# Reworking a nanobody's contacts with phosphoglycerate mutase, one variant at a time

The target is a phosphoglycerate mutase from Bacteroidota.

Target sequence: MKPIFILLIFLSSWVSSCQSNSPQQQVTTTYFLVRHAEKDLSDPGNRNPDLTEAGKIRSENWAKMLVDVPVDMVYTTDYIRTRKTAEPIAKSKNLELILYNPRNLNDTEFQEKTKGKTVVVVGHSNTTPAFVNKIIGKEKYSAIDEKIYGKLFIIKVTGDIITDTVLTIN

Starting nanobody, numbered sequentially along the chain rather than by an antibody scheme: QVQLVESGGGLVQAGGSLRLSCAASRSFSSFYAMGWYRQAPGKQRELVADIQPGGRIEYADSVKGRFTIARDNAKNTAYLQMNSLKPEDTAVYYCNAERDSDDIQFLWGQGTQVTVSS

In silico complex, binder last:
């Protein structure tokens, strides 16, 4: 866990050199995007499964990884597995979960509400990379392999400058 | 083998109404969410209305109070009732469904043209 935290600090060593021409202050928006943790597949008829024990542990580990990050907002879709993945992070920061519609990603309202903030977004194997692509403005990432639960996308937006980093945490 | 087929589009005068239908080749009980999107020439596809898991309904601000989404499980059909149509509503309208809740898999129809003349 700790090696990943060191990499996050490296990404903040910037280029914010072009700020003086803006009619408003240049601010950085930071997004941490993950798929929900390991889901319980023991009942194939359950279309809204909860997390496994491994998934609960991963969710707690996400919160531990972010201990020194000043998270302002935690977004999740309205599924048991995504809410349960997001809950340890939100609880550790004394935040309420904010629901978003996975069928309407990175809309104007989301962009306005998150501007200048540090935001965690929990989603799904297909919608999480799609969300990243909408933020960065290009089709860079495909759907996450169904067996991979440890992929972390880190996006920083400052004016027109957008950086994206992907880590895999097992 | 699962298909979504839209119908009910056409040409209508401003202030008029249309009802779009989306017929599914399988029971709606196998869909977790359903909705309608539209794409005007030169613009990105945008959400119009959807029925999300748990029955929540979302409308785009531009259509609130004018459009109503509903589904009829007996007929395996979803509807978009569009009232007080404006020229700005001119677009291709697409039905969309979320097939599985495990990882969201979107299914798209081929679209139906709606043209609103002034």

Every structure and binding outcome below was computed from predicted complexes; none was measured.

## 1. Gly35→Glu and Asn96→Trp

Together, Gly35→Glu in CDR1 and Asn96→Trp in CDR3 yielded a binder predicted to grip the target far less firmly than the template, here the starting nanobody. The template stayed as it was. Its Gly35 had only grazed the target's Arg103, while its Asn96 hydrogen-bonded to that same arginine. The variant's modelled placement was too uncertain to show what replaced these contacts. Two much larger side chains may have been hard to fit there, but the pair cannot be separated.

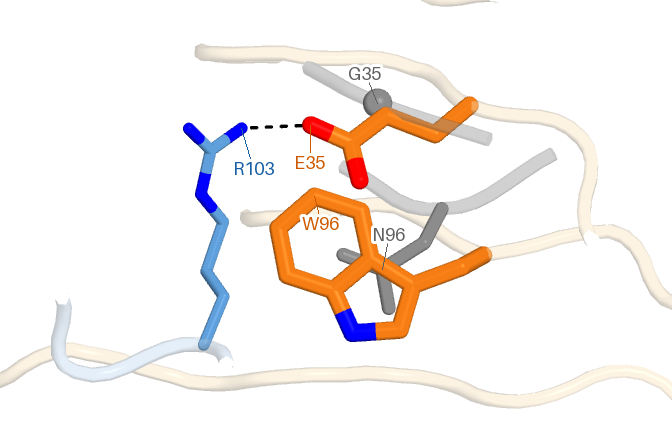
Close-up of Gly35→Glu and Asn96→Trp beside the target's Arg103, with the old side chains in gray, the new ones in orange and the target's residue in blue. Only one of the repeated predictions is pictured each time, with dashes for its possible hydrogen bonds; the description keeps to bonds found in a majority of the models.

## 2. Asn96→Tyr

When introduced into the template, Asn96→Tyr was predicted to impair binding to the target, and it was not kept. This variant tested position 96 alone. The small, polar Asn96 had hydrogen-bonded to the target's Arg103; for Tyr96 the model offered no trustworthy placement. The likeliest reading is that the bulkier tyrosine was a poor substitute for asparagine here.

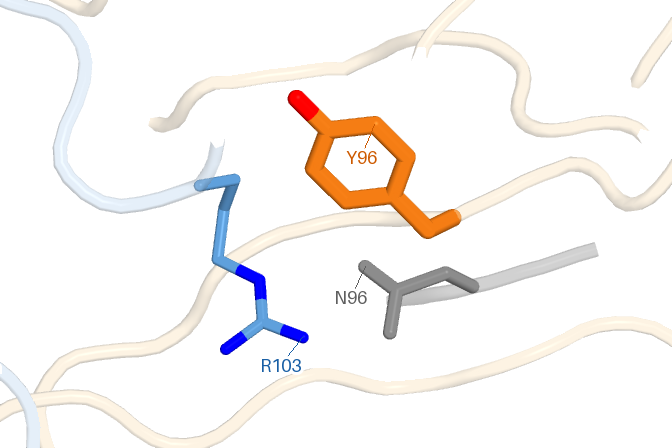
Close-up of Asn96→Tyr beside the target's Arg103.

## 3. Glu98→Thr

It seemed that the Glu98→Thr variant would bind the target about as strongly as the template, which was left unchanged. In CDR3, Glu98 had hydrogen-bonded to the target's Tyr79, whereas Thr98 hydrogen-bonded to the target's Arg103. Elsewhere, the binder's Asp103 lost its salt bridge with the target's Arg35. One polar contact replaced another at position 98, which may be why the predicted outcome hardly moved.

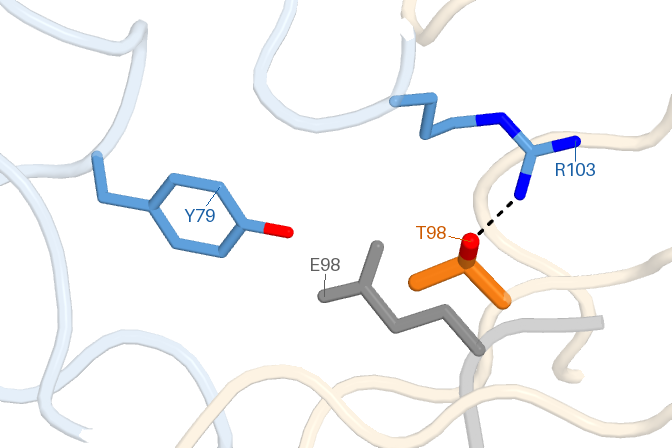
Close-up of Glu98→Thr with the target's Tyr79 and Arg103.

## 4. Asp50→Arg

With Asp50→Arg, binding came out weaker in the prediction than for the template, so the aspartate stayed. Asp50, in CDR2, had hydrogen-bonded to the target's Asn101 and both packed against and formed a salt bridge with the target's Arg103. The variant's own pose was not reliable enough to read new contacts from. Still, the mutation put a positive charge where a negative one had faced an arginine, and repulsion between like charges probably contributed.

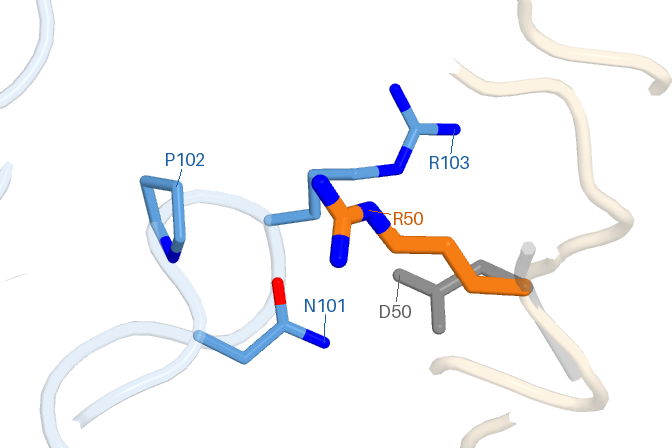
Close-up of Asp50→Arg, with the variant laid onto the earlier design's pose, near the target's Asn101, Pro102 and Arg103.

## 5. Tyr32→Glu and Gly35→Gln

The CDR1 pair Tyr32→Glu and Gly35→Gln yielded a binder predicted to grip the target less firmly than the template, and neither mutation was carried forward. Tyr32 had packed against the target's Arg47 and Tyr79; Gly35 had made only slight contact with Arg103. The new contacts could not be read with confidence. Glutamate has no aromatic ring to replace the tyrosine's packing, a plausible cost, though the added bulk at position 35 may also have mattered.

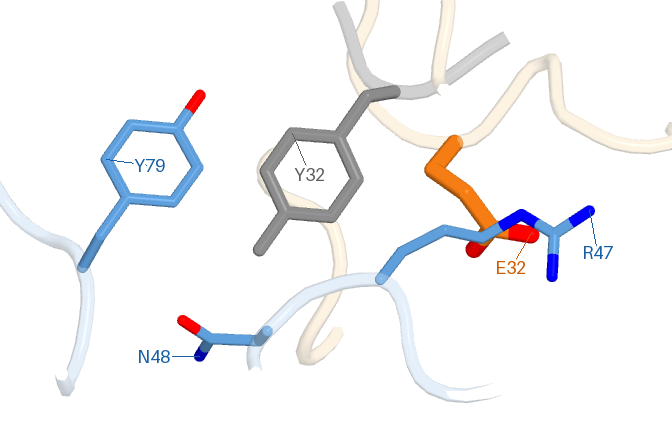
Close-up of Tyr32→Glu near the target's Arg47, Asn48 and Tyr79.

## 6. Asp102→Arg

When introduced into the template, Asp102→Arg was predicted to improve binding to the target, and this variant became the new template. Asp102, in CDR3, had made only passing contact with the target's Lys39, Leu41, Arg81 and Glu146. Arg102's side chain hydrogen-bonded to the backbone of the target's Pro44 and Asn46 and packed against Pro44, Asn46 and Arg47, while its own backbone hydrogen-bonded to Lys39 and Arg81. These gains outweighed some losses nearby, including the binder Asp103's contacts with Arg35 and Ser125. The longer side chain, rich in hydrogen-bonding groups, probably reached what aspartate could not.

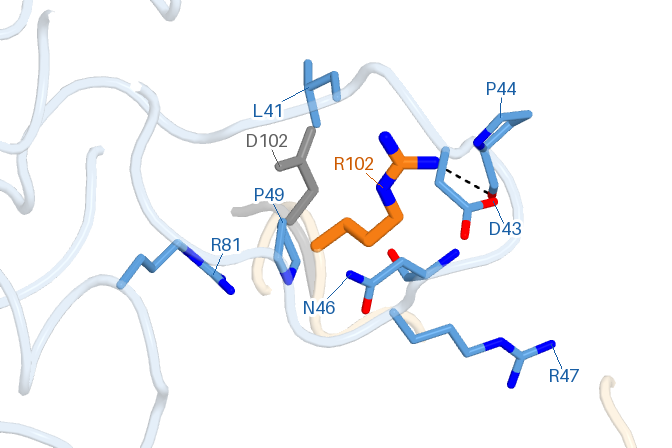
Close-up of Asp102→Arg among the target's Leu41, Asp43, Pro44, Asn46, Arg47, Pro49 and Arg81.

## 7. Gln52→Phe

It seemed that the Gln52→Phe variant would bind the target about as strongly as the template, so glutamine was retained. Gln52, in CDR2, had packed against the target's Asn101; Phe52 touched only Arg103, and lightly. Around it, contacts were traded: the binder's Glu98 gained a salt bridge with Arg103, while Ala33 and Leu47 lost packing. Such an exchange is consistent with an unchanged prediction.

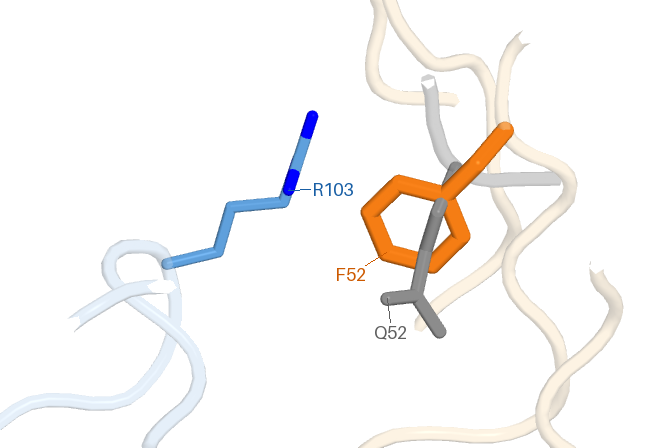
Close-up of Gln52→Phe beside the target's Arg103, with the old binder laid onto the new pose.

## 8. Asn96→His and Phe106→Ile

With Asn96→His and Phe106→Ile together, binding came out far weaker in the prediction than for the template, which did not change. Both residues lie in CDR3. Asn96 had hydrogen-bonded to the target's Arg103 through side chain and backbone and packed against it; His96 kept only the packing. Phe106 had packed against Arg103 and Thr127, and Ile106 kept only Arg103. Isoleucine lacks phenylalanine's flat aromatic ring, which may have cost contact, but the two mutations' shares are unknown.

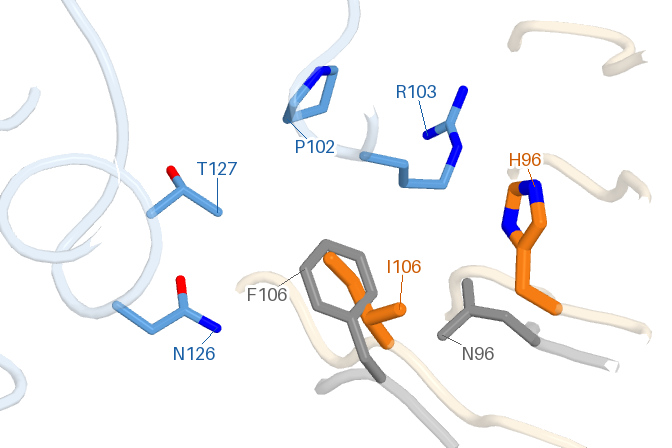
Close-up of Asn96→His and Phe106→Ile near the target's Pro102, Arg103, Asn126 and Thr127.

## 9. Arg99→Ile and Ser101→Ala

The CDR3 pair Arg99→Ile and Ser101→Ala yielded a binder predicted to grip the target more firmly than the template, and both mutations were carried forward. Arg99 had made no lasting contact, and Ile99 only brushed the target's Tyr79. Ser101 had hydrogen-bonded to Arg47 and Arg81 and packed against Tyr79, all of which Ala101 gave up. Elsewhere, the binder's Tyr32 gained a hydrogen bond to the backbone of Asp78, and Glu98 packed against Arg103. The direct contacts do not explain the improvement, nor can it be credited to either mutation alone.

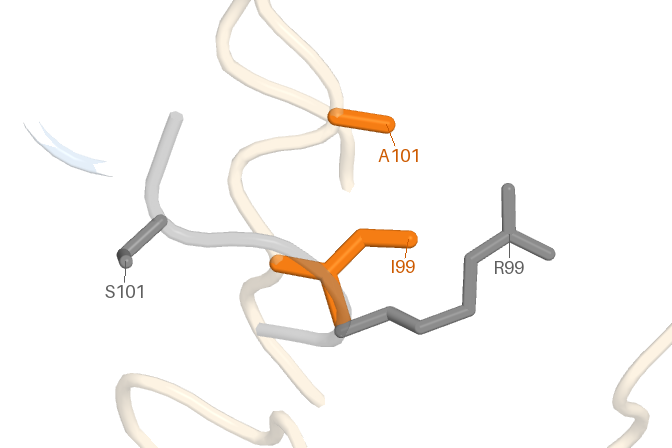
Close-up of Arg99→Ile and Ser101→Ala, with the old binder laid onto the new pose and no target residue near enough to be drawn.

## 10. Met34→Ile

When introduced into the template, Met34→Ile was predicted to impair binding to the target, so methionine stayed. Met34, in CDR1, had touched the target's Arg103 only lightly, and Ile34 lost even that. Other contacts shifted too: the binder's Tyr32 exchanged its hydrogen bond to Asp78 for packing against Arg47, and Glu98 no longer packed against Arg103. Isoleucine's different shape may have disturbed its neighbours, but the contacts only partly account for the result.

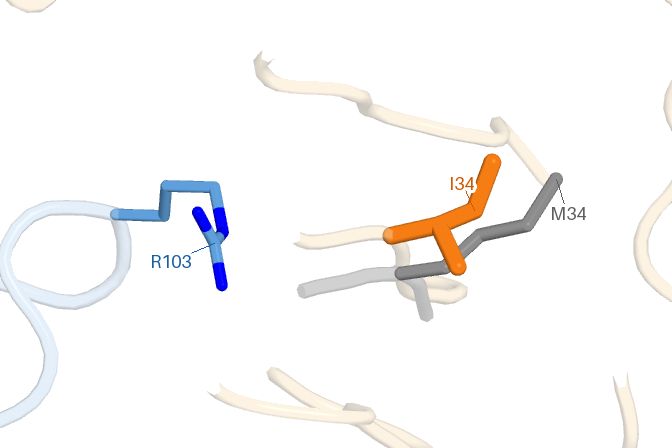
Close-up of Met34→Ile beside the target's Arg103.

## 11. Phe106→His

It seemed that the Phe106→His variant would bind the target far less strongly than the template, and it was set aside. Phe106 had packed against the target's Pro102, Arg103 and Thr127; His106 kept only Arg103. The binder's Glu58 gained hydrogen bonds to Asn101 and Asn104, without rescuing the prediction. Histidine is aromatic but smaller and more polar, so it probably filled this greasy contact less well.

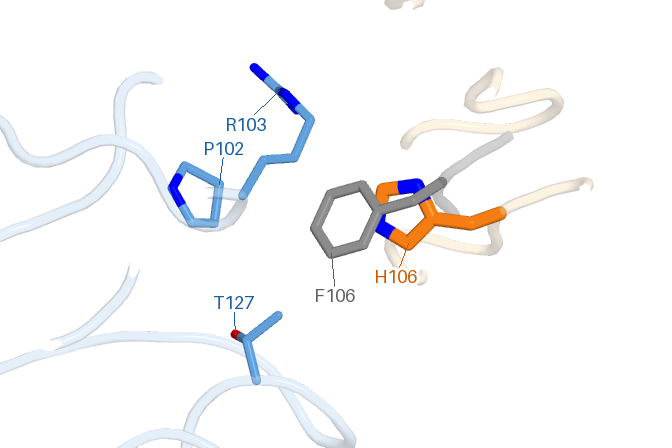
Close-up of Phe106→His near the target's Pro102, Arg103 and Thr127.

## 12. Asp100→His and Phe106→Thr

With Asp100→His and Phe106→Thr, binding came out far weaker in the prediction than for the template, which again stood. Asp100, in CDR3, had formed a salt bridge with the target's Arg81 and packed against Arg47 and Tyr79. Phe106 had packed against Pro102, Arg103 and Thr127. Neither replacement held any lasting contact. Histidine lacks aspartate's negative charge and threonine lacks phenylalanine's bulk, so both changes may have hurt.

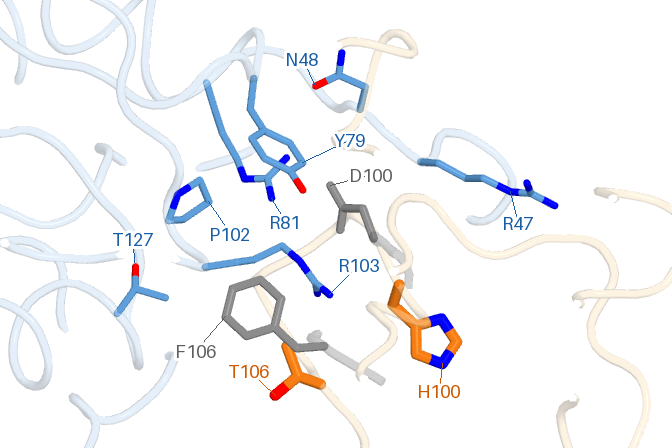
Close-up of Asp100→His and Phe106→Thr with the target's Arg47, Asn48, Tyr79, Arg81, Pro102, Arg103 and Thr127.

## 13. Ala33→Phe and Arg102→Leu

Ala33→Phe in CDR1 and Arg102→Leu in CDR3 yielded a binder predicted to grip the target far less firmly than the template; neither was kept. Phe33 actually gained packing against the target's Tyr79 and Arg103, which Ala33 had scarcely met. Arg102, however, had hydrogen-bonded through its side chain to the backbone of Leu41, Asp43 and Pro44, and Leu102 retained only a backbone hydrogen bond to Lys39. Leucine's side chain cannot hydrogen-bond, a likely part of the loss, though the effect of Phe33 remains untested alone.

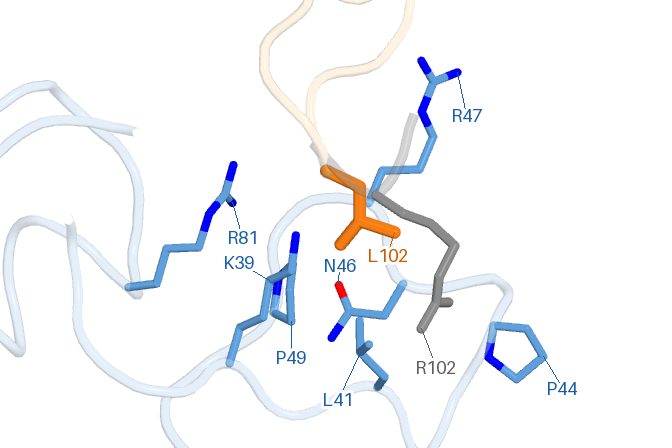
Close-up of Arg102→Leu among the target's Lys39, Leu41, Pro44, Asn46, Arg47, Pro49 and Arg81.

## 14. Asp100→Phe

When introduced into the template, Asp100→Phe was predicted to impair binding to the target, and aspartate was kept. This time position 100 changed alone. Phe100 still packed against the target's Arg47 but lost the contact with Tyr79 and the salt bridge with Arg81. The binder's Glu98 also lost its salt bridge with Arg103, while Asp103 gained contacts with His36. Losing a negative charge beside the target's arginines probably explains part of the decline.

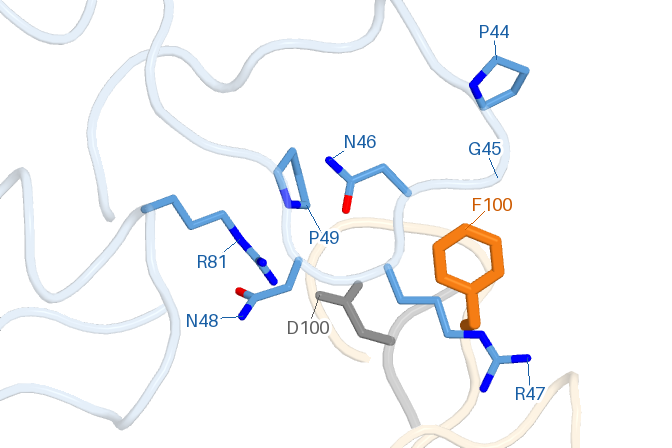
Close-up of Asp100→Phe with the target's Pro44, Gly45, Asn46, Arg47, Asn48, Pro49 and Arg81.

## 15. Ser30→Asp and Asn96→Trp

It seemed that the variant with Ser30→Asp and Asn96→Trp would bind the target far less strongly than the template, which was unaltered. In CDR1, Asp30 gained a backbone hydrogen bond to the target's Arg47, where Ser30 had made only slight contact. In CDR3, Trp96 still packed against Arg103 but lost asparagine's hydrogen bond to it. The binder's Asp50 also lost its hydrogen bond to Asn101. Tryptophan's size may have pushed neighbours aside, though Ser30→Asp cannot be excluded as a cause.

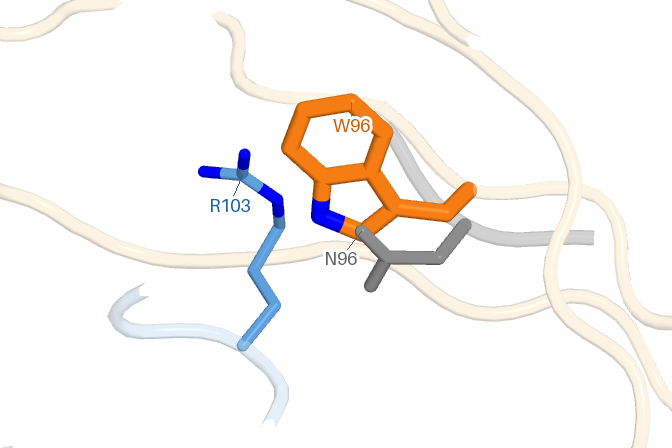
Close-up of Asn96→Trp beside the target's Arg103.

## 16. Gln52→Phe, in the newer template

With Gln52→Phe, now tried alongside Arg102, Ile99 and Ala101, binding came out stronger in the prediction than for the template, and Phe52 was carried forward. Gln52 had lightly touched the target's Asn101 and Arg103; Phe52 touched only Arg103. The gains lay elsewhere: the binder's Tyr32 packed against Arg47, Gln44 hydrogen-bonded to Thr108, and Ile99's backbone hydrogen-bonded to Arg47. Against that, Asp50 lost its salt bridge with Arg103. Phe52's own contacts do not explain the improvement. The same mutation had made no difference in trial 7, so its effect appears to depend on its surroundings.

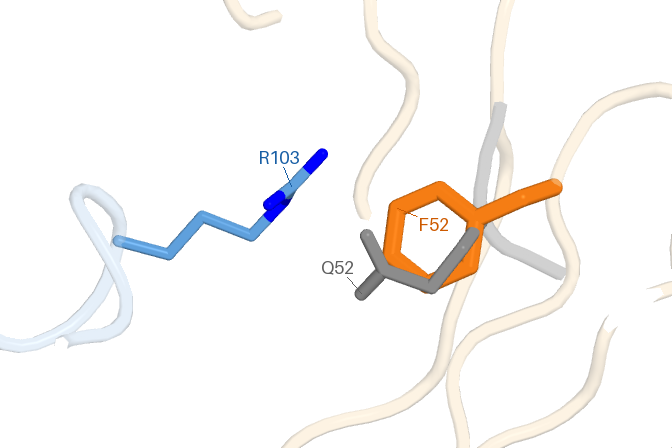
Close-up of Gln52→Phe in the newer template beside the target's Arg103, with the old binder laid onto the new pose.

## 17. Arg56→Lys

Arg56→Lys, in CDR2, yielded a binder predicted to grip the target just as firmly as the template, so arginine was retained. Both side chains formed a salt bridge with the target's Asp78. Keeping the positive charge was probably what mattered.

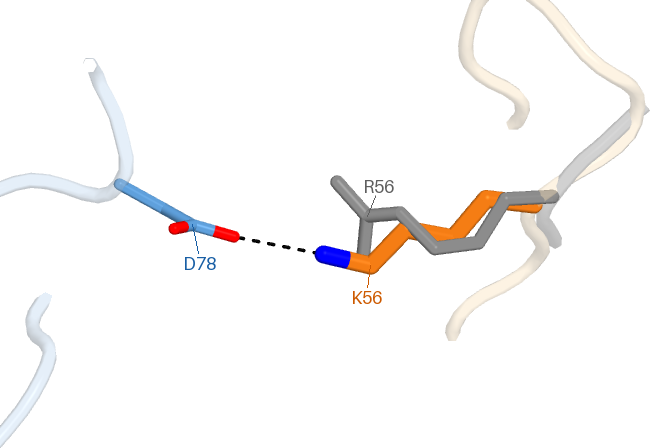
Close-up of Arg56→Lys beside the target's Asp78.

## 18. Arg56→Thr and Phe106→Leu

When introduced together, Arg56→Thr and Phe106→Leu were predicted to impair binding to the target severely, and neither was kept. Thr56 is uncharged and lost the salt bridge with the target's Asp78. Leu106 still packed against Arg103 but no longer against Pro102. The whole modelled pose shifted, and Tyr32, Ile99 and Ala101 lost contacts as well. Both the missing charge and the missing aromatic ring may have contributed.

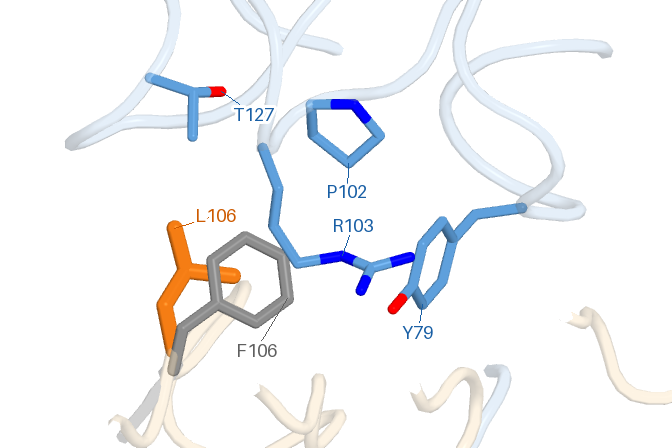
Close-up of Phe106→Leu near the target's Tyr79, Pro102, Arg103 and Thr127.

## The final design

The best design overall was the variant from trial 16, carrying Asp102→Arg, Arg99→Ile, Ser101→Ala and Gln52→Phe. It was predicted to bind far more strongly than the starting nanobody, with moderate confidence in the modelled interface.

Final sequence: QVQLVESGGGLVQAGGSLRLSCAASRSFSSFYAMGWYRQAPGKQRELVADIFPGGRIEYADSVKGRFTIARDNAKNTAYLQMNSLKPEDTAVYYCNAEIDARDIQFLWGQGTQVTVSS

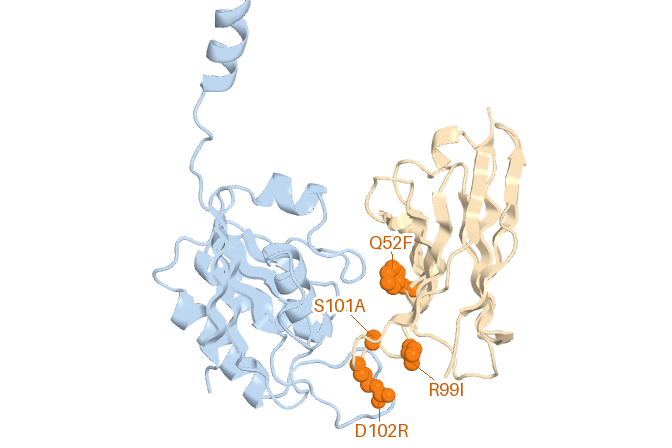
The whole final complex, with the target in pale blue, the binder in pale orange and the side chains that differ from the start shown as orange spheres.

## What this target wants from a binder

The predictions favor a binder that matches the target's charged loops and packs closely around its Arg103. Position 106 showed the clearest demand: phenylalanine was favored there, and histidine alone was predicted to be far worse. Isoleucine, threonine and leucine also fared badly, though each came with a second mutation. Near the same arginine, position 96 favored a small, polar asparagine. Tyrosine alone was worse, and the variants with tryptophan or histidine were far worse, but in company.

Charge should complement the target. An acid suited position 50, facing Arg103, and position 100, near Arg81 and Arg47; arginine at 50 and phenylalanine at 100 each weakened the prediction. Position 56 wanted a positive charge for Asp78, and lysine served as well as arginine. At position 102 a long arginine, hydrogen-bonding to the target's backbone around Pro44, was a plain gain over aspartate.

Other positions call for more caution. Position 98 tolerated threonine in the starting nanobody, and methionine was preferred to isoleucine at 34. Tyr32 and Gly35 are probably best left alone, though they were never tested singly. Ile99 and Ala101 helped as a pair, and Phe52 helped only once the other favorable changes were in place, so a neutral mutation can merit a second trial in a new template. What the predictions advise against is trimming the aromatic at 106, crowding position 96, or placing a positive charge opposite Arg103.